Scientist: The surface we face on this bacterial tRNA (guanosine(18)-2'-O)-methyltransferase mixes greasy helical side chains with many charged ones. How does a nanobody cover the former without stranding the latter away from water?

The target is MKKISIKNLEPLLTISRIKRIDKVLSKRSKGISVLLEDIYQGHNISAVLRTCDNLGIQNIYIVQNSNKINLSKGVSLGSEKWVTLNTKKSNETKKAFILRLKKEGYKIISTVPPYKKKSQTIEDFKIKKKMVIAFGNEEKGLSQEILGESDSFINIPMDGFNESYNISVSCAIIMNQIISQAKKQNKLTYLNKKEMNDLRLEWYIKSIRNSSKVIKNLMKKK

The starting nanobody is EVQLQESGGGLVQAGGSLRLSCAASGSISRNSLMGWYRQAPGKQREVVAVILYDGITLYVDSVKGRFTISRDNAKNTVYLQMNSLKPEDTAVYYCNVKDLRLNKRSEWGKGTLVTVSS

The two are predicted to dock like this:
């Protein structure tokens, strides 16, 4: 069995990889997050994860009745490695999960079509430092359990014949606007040093594991 | 779902040994990271040792050479053999498992108290 000090992981990585990890960690944020309720199509979940990774959103909340999360690897492109998935437990109700988030200080902001519920447009919405933006099922939208616990509601104005965007597109439009405004207003909370160090360990291990397999294969060919 | 059950904590004199065990129920993937963390009074929780499914082990410097992490994949159990214990090792020790493929937030055990008297 190999015994390796945690701080000795860096020599096992390229300098380029270490610099990339440091740059990405310095831009990760925690106060503004995404919640997905009952999103079962893998391409939709995968697209949301990729969007969150690119926007620096570290925490994604998953509320569904199944413990299985299906991903489309061609869509996610490995972005699931770099974001944190916070799932509802099987023995926990959706309401209990939302109440735990509220107890942690989150405002619950639910996305709704403008015709179903009075809501603010994304352009008029006032940014909060700690909030979760909830996106609902592809066909049914958000459940009454989540809508009933919401602190406010937002919509995307639409001028066409269609009454909705694809859920991954809605997430990209809303979250890009919110993150951009949060940066402008100094309302984006970045990870602290402890949180960054915990993720650095995980990301180093993920990077080394792939390299170790390559090194093992090269040694077998001798 | 994974459920964690810890055992093996207790009171021991400096220089002594303890072996912690953590049994995991449910399915453990080949992408799992299992480990031990500790939280001393008034301190933040810190990593002590972690082990991958393929047996690679990592340690914090303060315990390297004194502590040994191991896992039995057939029993879904992770162990922490703690030798040459020091009073500064006094803490609540927590077991943790994490699926690195999905990067899911894992559940923590309830913790087991280790007290090292001088």
């Amino acid at each position: 069995m190999k015994k390796i000090s945690i701080k000795n992981l860096e020599p096992l990585l390229t300098i380029s990889r270490i610099k990339r990890i440091d740059k990405v960690l310095s831009k990760r944020s925690k106060g503004i997050s995404v919640l997905l309720e009952d999103i079962y199509q893998g391409h939709n979940i995968s697209a949301v994860l990729r969007t969150c990774d690119n926007l620096g959103i570290q925490n994604i909340y998953i509320v569904q009745n199944s413990n299985k999360i299906n991903l489309s690897k061609g869509v996610s492109l490995g972005s699931e490695k770099w974001v944190t998935l916070n799932t509802k437990k099987s023995n926990e109700t959706k309401k209990a999960f939302i109440l735990r988030l509220k107890k942690e200080g989150y405002k619950i902001i639910s996305t709704v079509p403008p015709y179903k519920k009075k809501s603010q447009t994304i352009e008029d919405f006032k940014i909060k430092k700690k909030m979760v933006i909830a996106f609902g099922n592809e066909e049914k939208g958000l459940s009454q359990e989540i809508l009933g616990e919401s602190d406010s509601f937002i919509n995307i104005p639409m001028d066409g014949f269609n009454e909705s965007y694809n859920i991954s597109v809605s997430c990209a439009i809303i979250m890009n606007q919110i993150i951009s405004q949060a940066k402008k207003q100094n309302k984006l909370t970045y990870l602290n040093k402890k949180e960054m160090n915990d993720l650095r360990l995980e990301w180093y291990i993920k990077s080394i594991r792939n390299s170790s397999k390559v090194i093992k294969n090269l040694m077998k060919k001798k | 779902e994974v459920q964690l059950q810890e055992s093996g904590g207790g009171l021991v004199q400096a220089g002594g040994s303890l072996r912690l065990s953590c049994a995991a129920s449910g399915s453990i993937s080949r992408n799992s990271l299992m480990g031990w963390y500790r939280q001393a009074p008034g301190k933040q929780r810190e990593v002590v040792a972690v082990i991958l499914y393929d047996g690679i082990t990592l340690y914090v410097d303060s315990v390297k050479g004194r502590f040994t992490i191991s896992r039995d994949n057939a029993k879904n159990t992770v162990y922490l053999q703690m030798n040459s214990l020091k009073p500064e090792d006094t803490a609540v020790y927590y077991c943790n498992v994490k699926d690195l493929r999905l990067n899911k937030r894992s559940e923590w055990g309830k913790g087991t108290l280790v007290t090292v008297s001088s």

Colleague: That depends on where each side chain lands. The structures and binding changes we discuss all come from computation, not measurement. Numbering runs sequentially along each chain, not by an antibody scheme. Each mutant is built on the incumbent, the best design so far, and compared with it.

Scientist: Take N103D, in the binder's CDR3.

Colleague: Predicted affinity is much lower. The asparagine hydrogen-bonds to the target's K206 and V83 backbone, while its own backbone pairs with the strand residue L85. The mutant has no reliable pose, but I infer that aspartate suffers from losing a hydrogen-bond donor and bringing negative charge near the target's E80.

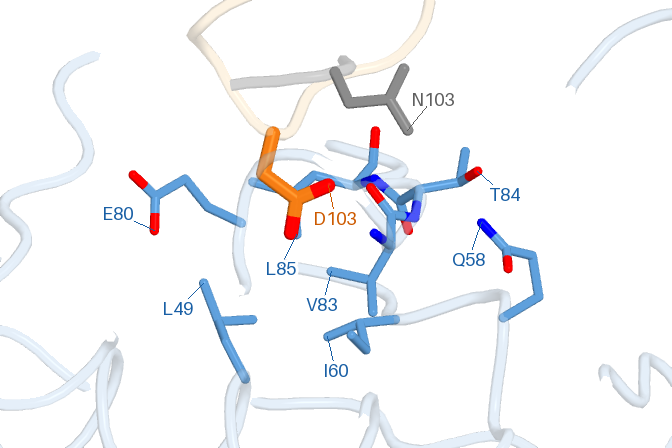
N103D is overlaid on the earlier pose near target E80, V83, T84 and L85, with the old side chain gray, the new one orange and target residues blue. Each close-up shows one of several predicted models, with close polar atoms joined by dashes; only those that persist from model to model count as bonds in the text.

Scientist: What about Y59S/L102V?

Colleague: The pair lowers predicted affinity. In CDR2, Y59 lies against the target's K3 and makes backbone hydrogen bonds with I4 and I6; in CDR3, L102 touches the target's L71. Both replacements are smaller and may give up packing, but the mutant's placement is uncertain and I can't separate them.

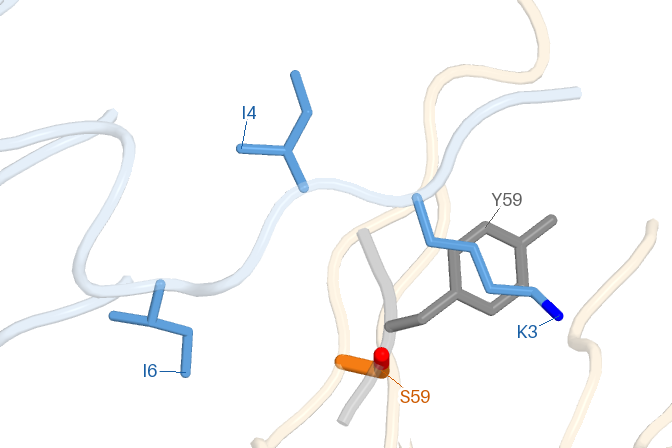
Y59S is shown with target K3, I4 and I6.

Scientist: And D54S/L58K, both in CDR2?

Colleague: Predicted affinity falls sharply, and no dependable pose emerges. The binder's D54 has no stable contact at this stage, whereas L58 nestles among the target's I4, L9 and I205. Burying a lysine charge there is the likelier problem, though the serine may contribute.

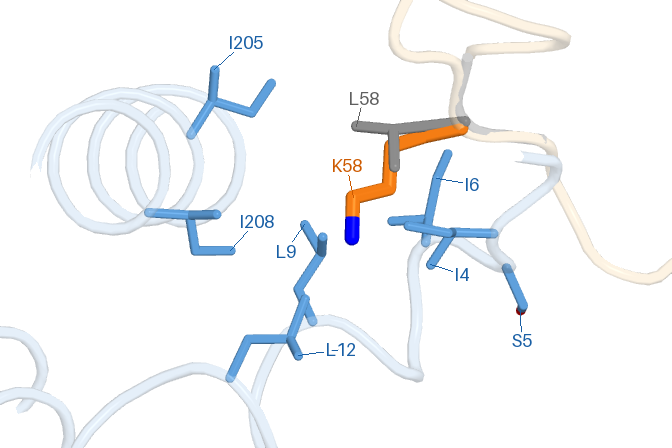
L58K is overlaid on the earlier pose among target I4, L9 and I205.

Scientist: What does G55L do in the same loop?

Colleague: It gives lower predicted affinity. The glycine has no lasting contact to lose and the leucine mutant can't be placed with confidence, so contacts don't explain it. Perhaps the loop needs a backbone shape that glycine adopts more easily.

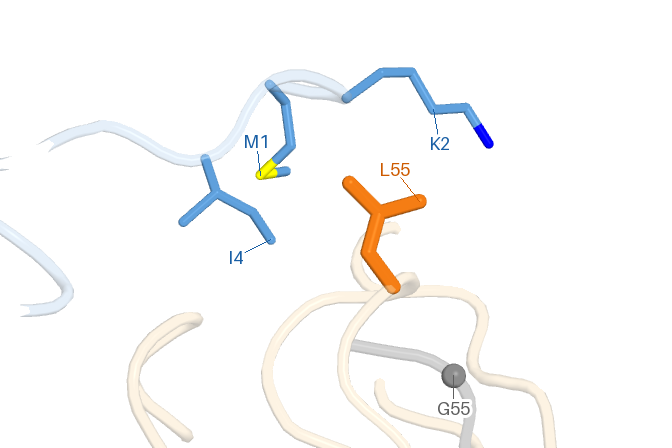
G55L is shown with target M1, K2 and I4.

Scientist: How does R105Y fare in CDR3?

Colleague: Predicted affinity is far lower. The arginine pairs its backbone with the target's L85 and hydrogen-bonds to N86. The mutant's pose is unresolved, but a rigid, neutral ring may suit this polar spot less than a flexible cation. The starting design remains the incumbent.

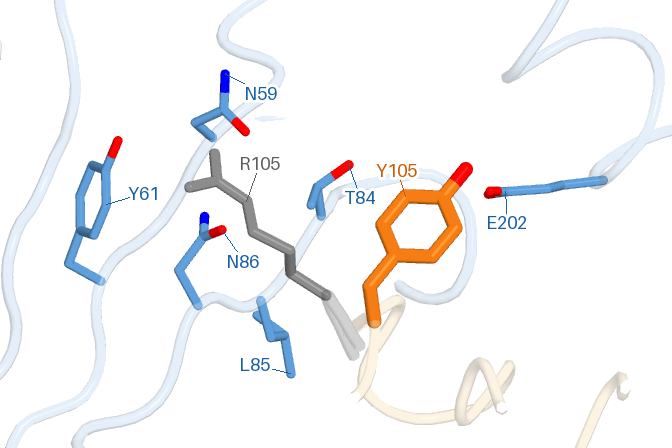
R105Y is shown with target T84, L85, N86 and E202.

Scientist: Consider I56V/L58I/E107D.

Colleague: Predicted affinity is much higher, and this becomes the incumbent. In CDR2, I56 had no stable contact, but V56 rests against the target's helical S212, I215, K216 and M219. I58 keeps leucine's contact with target I205 and trades I4 and L9 for S5, I6 and L201. In CDR3, D107 forms a salt bridge with target K89, where E107 held nothing.

Elsewhere, the binder's E46 gains a salt bridge to target K194 and its D54 a hydrogen bond to S212, while its D61 loses a salt bridge to K7. These conservative changes seem to reseat the interface, though no single one can take the credit.

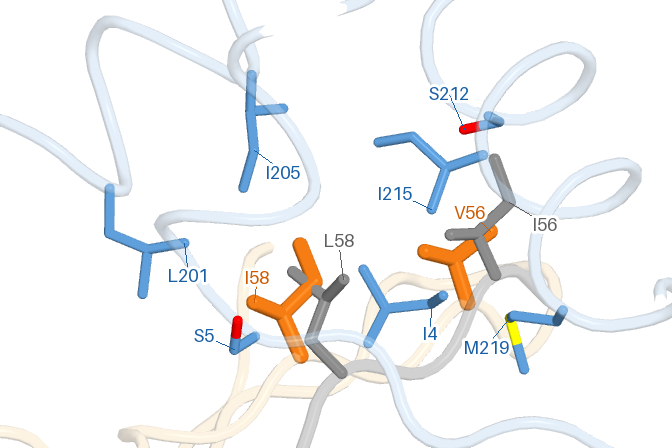
L58I and I56V are shown with target L201, I205, S212, I215 and M219.

Scientist: Then Y59E/L100Y/L102D?

Colleague: That brings a large drop in predicted affinity, with no trustworthy pose. In the incumbent, Y59 still pairs with the target's N-terminal segment, CDR3's L100 lies against target E202 and K206, and L102 only grazes target L85. Two new acids and a bulkier ring could each disturb the fit.

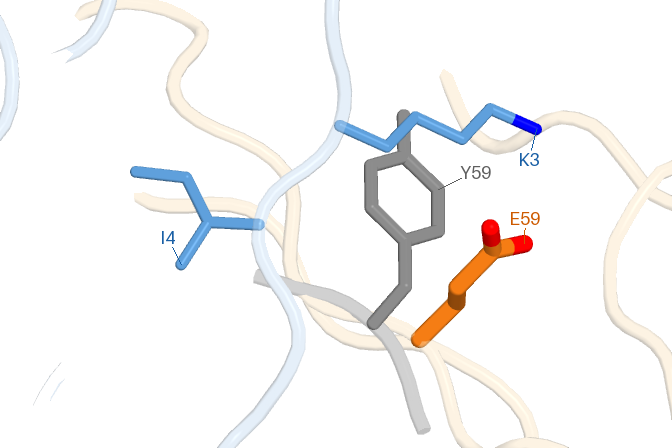
Y59E is shown with target K3 and I4.

Scientist: What happens with N103G?

Colleague: Predicted affinity is higher, so the glycine is carried forward. The asparagine's hydrogen bonds to the target's E80, V83 and K206 disappear, as does its packing on K81, but the backbone pairing with L85 survives. The binder's L33 regains a contact with target I205, and its K98 exchanges a hydrogen bond to T84 for a salt bridge to D198. I infer that removing the side chain lets the loop settle more comfortably, which outweighs the lost bonds.

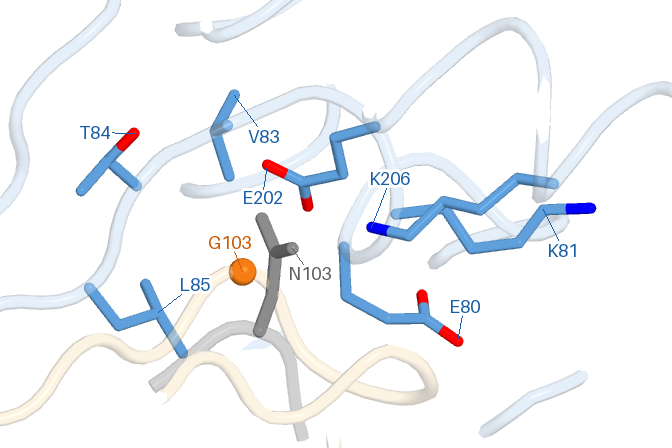
N103G is shown with target E80, K81, V83, L85 and K206.

Scientist: Suppose CDR3 takes R101L/R105Y/D107N.

Colleague: Predicted affinity ends up much lower. The binder's R105 now has a salt bridge with target D198, which tyrosine replaces with packing on T84. Position 101 only brushes target E80 and K81 either way, and N107 touches target K89 as the aspartate did. The binder's K98 also loses its bridge to D198, so leaving that acid without these partners may be the cost.

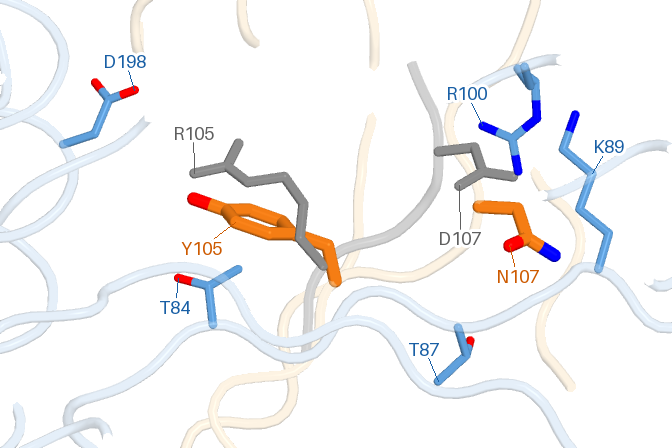
R105Y and D107N are shown with target T84, K89, R100 and D198.

Scientist: And just R101L/R105Y?

Colleague: Again, predicted affinity is far lower, so the loss doesn't require D107N. L101 is barely in contact, Y105 lies on target T84, and both salt bridges to D198 vanish. R105Y, already costly alone, is the main suspect.

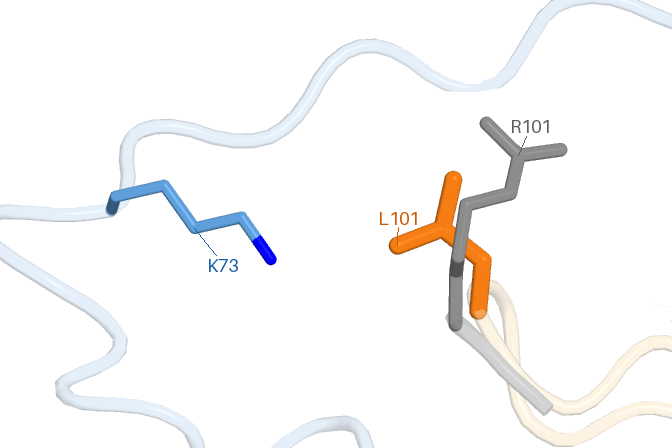
R101L is shown with target K73.

Scientist: What about K104I/S106Y, also in CDR3?

Colleague: This pair raises predicted affinity and becomes the incumbent. Lysine touched the target's T87, while isoleucine covers both L85 and T87. Position 106 has no persistent contact as serine or tyrosine. The binder's R105 recovers its backbone pairing with L85, and its D107 gains a salt bridge to target R100. Beta-branched isoleucine favors an extended backbone and may steady the strand pairing, but an indirect role for the tyrosine remains possible.

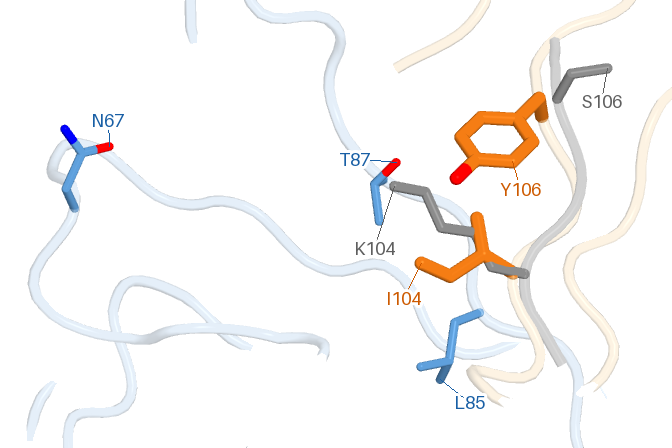
K104I and S106Y are shown with target N67, L85 and T87.

Scientist: How about L52F/G55L/R105P?

Colleague: Predicted affinity is much lower. In CDR2, phenylalanine extends leucine's contact with target I205 to S212 and I215, while L55 loses glycine's faint touch on M219. P105 lies against target L85 and T87, but loses the backbone bond to L85 and the salt bridge to D198. The binder's Y37 also lets go of D198. Proline has neither a backbone NH nor a charge, which plausibly matters, although G55L was unfavorable alone too.

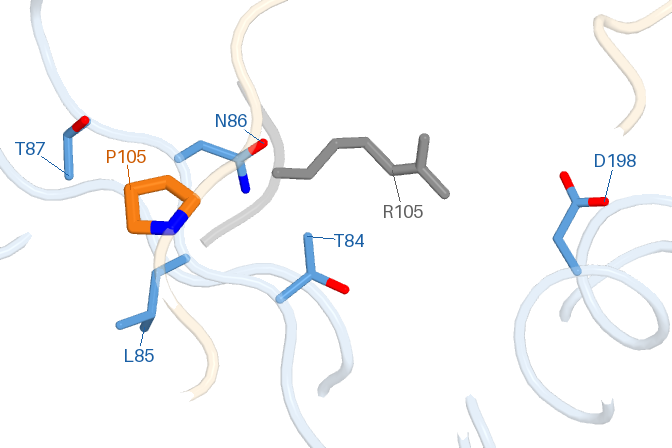
R105P is shown with target L85, N86, T87 and D198.

Scientist: And D54L/T57I in CDR2?

Colleague: The result is a steep fall in predicted affinity, without a credible pose. By now the binder's D54 hydrogen-bonds to target S212 and forms a salt bridge with K216, and a leucine side chain can do neither. T57 only skims target I4 and M219, so I suspect the aspartate's removal, without proof.

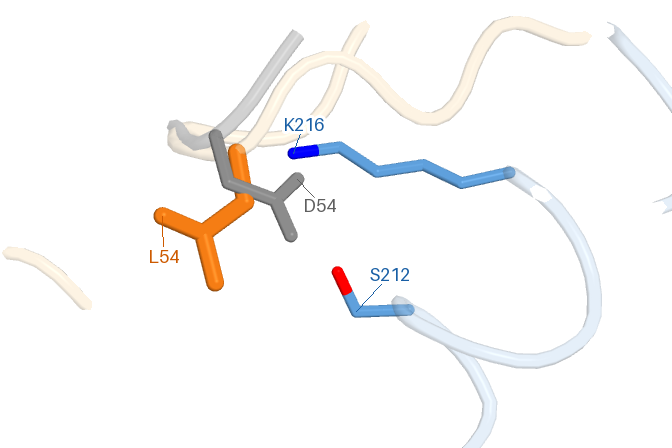
D54L is overlaid on the earlier pose beside target S212 and K216.

Scientist: What does Y59E do alone?

Colleague: Predicted affinity is lower. Glutamate keeps the packing on target K3 and the backbone bond to I4, but loses the one to I6. The binder's D61 also loses its hydrogen bond to target S5. An acid beside lysine sounds attractive, yet no salt bridge appears, and the ring probably supports this pairing better.

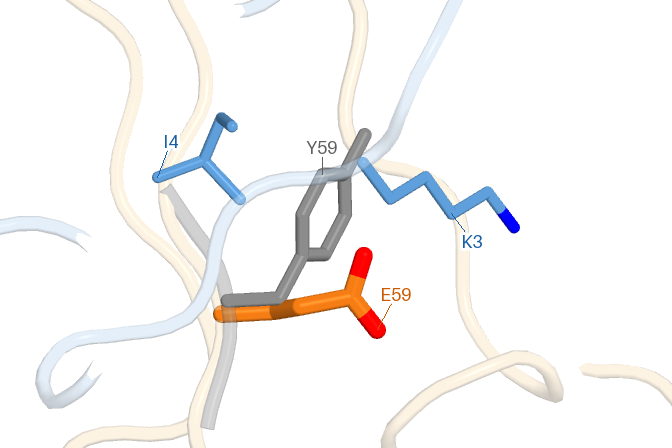
Y59E is shown with target K3 and I4.

Scientist: Take I58Q/L100K.

Colleague: Predicted affinity drops a long way, and the pose is uncertain. The binder's I58 sits among target S5, I6, L9, L201 and I205, a largely greasy place for an amide. Its L100 packs against target E202 and K206 and bonds to K206 through its backbone; lysine there would meet a like charge as well as an opposite one. Either substitution could be responsible.

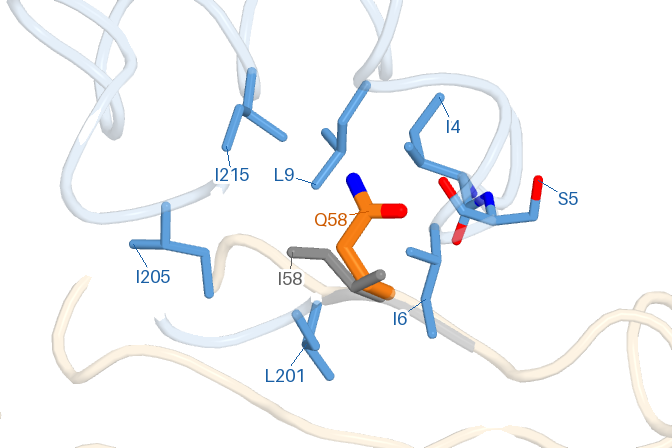
I58Q is overlaid on the earlier pose among target I6, L9, L201 and I205.

Scientist: What about G55Y?

Colleague: It leaves predicted affinity lower. Glycine hardly reached target M219, whereas tyrosine lies on K216. However, the binder's D54 loses its hydrogen bond to S212, and its Y37 loses hold of D198. As with leucine, I infer that a large side chain here disturbs how the loop sits.

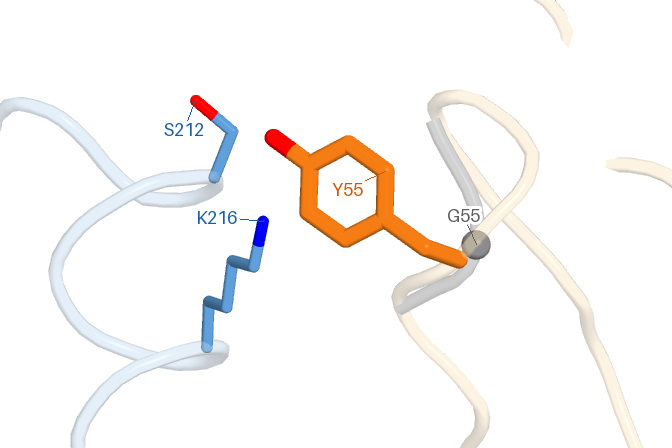
G55Y is shown with target S212 and K216.

Scientist: And G103Y?

Colleague: Predicted affinity is far lower. Tyrosine keeps the backbone pairing with target L85 and adds packing on E80, K81 and K206. But the binder's L100 loses its backbone bond to K206, and its R105 loses the salt bridge to D198. The ring seems to displace its neighbors, which fits glycine outperforming asparagine too.

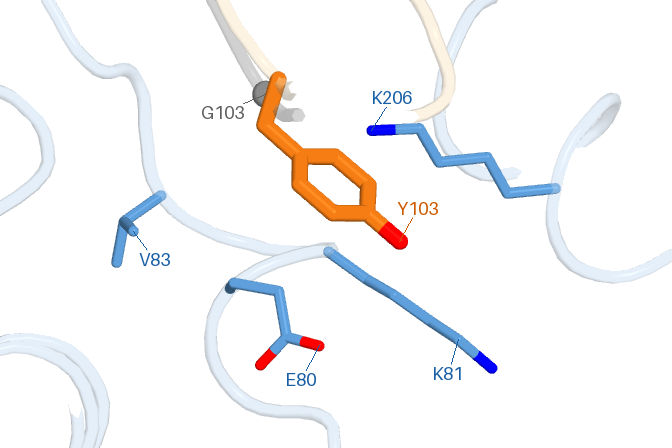
G103Y is shown with target E80, K81, V83 and K206.

Scientist: Which design comes out best?

Colleague: The one carrying I56V/L58I/N103G/K104I/S106Y/E107D. Its interface is confidently modelled, and its predicted affinity is much higher than the starting design's.

Its sequence is EVQLQESGGGLVQAGGSLRLSCAASGSISRNSLMGWYRQAPGKQREVVAVILYDGVTIYVDSVKGRFTISRDNAKNTVYLQMNSLKPEDTAVYYCNVKDLRLGIRYDWGKGTLVTVSS

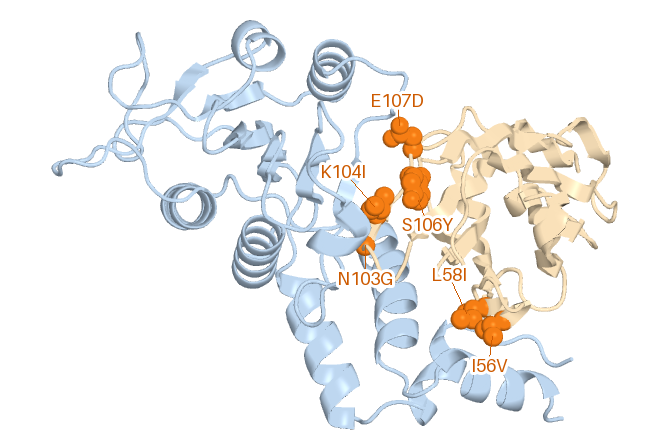
The final complex is shown with the target pale blue, the binder pale orange and the side chains that differ from the start as orange spheres.

Scientist: So what does this target want from a binder?

Colleague: The predictions favor compact hydrophobic side chains in CDR2, with V56 against the helix bearing target I215, and I58 against target L201 and I205. They favor backbone pairing on both flanks: Y59 with target I4 and I6, and G103 and R105 with target L85, with I104 packed alongside. Around these they favor matched charges, pairing the binder's D54 with K216, E46 with K194, K98 with E202, R105 with D198, and D107 with K89 and R100.

On the binder, they disfavor bulk at 55 and 103, acid at 59 or 103, and tyrosine at 105. Less certainly, since these came with other substitutions, they disfavor polar side chains at 58, leucine at 54 and proline at 105. Extra packing is not expected to help when it costs the backbone pairing or the surrounding polar contacts.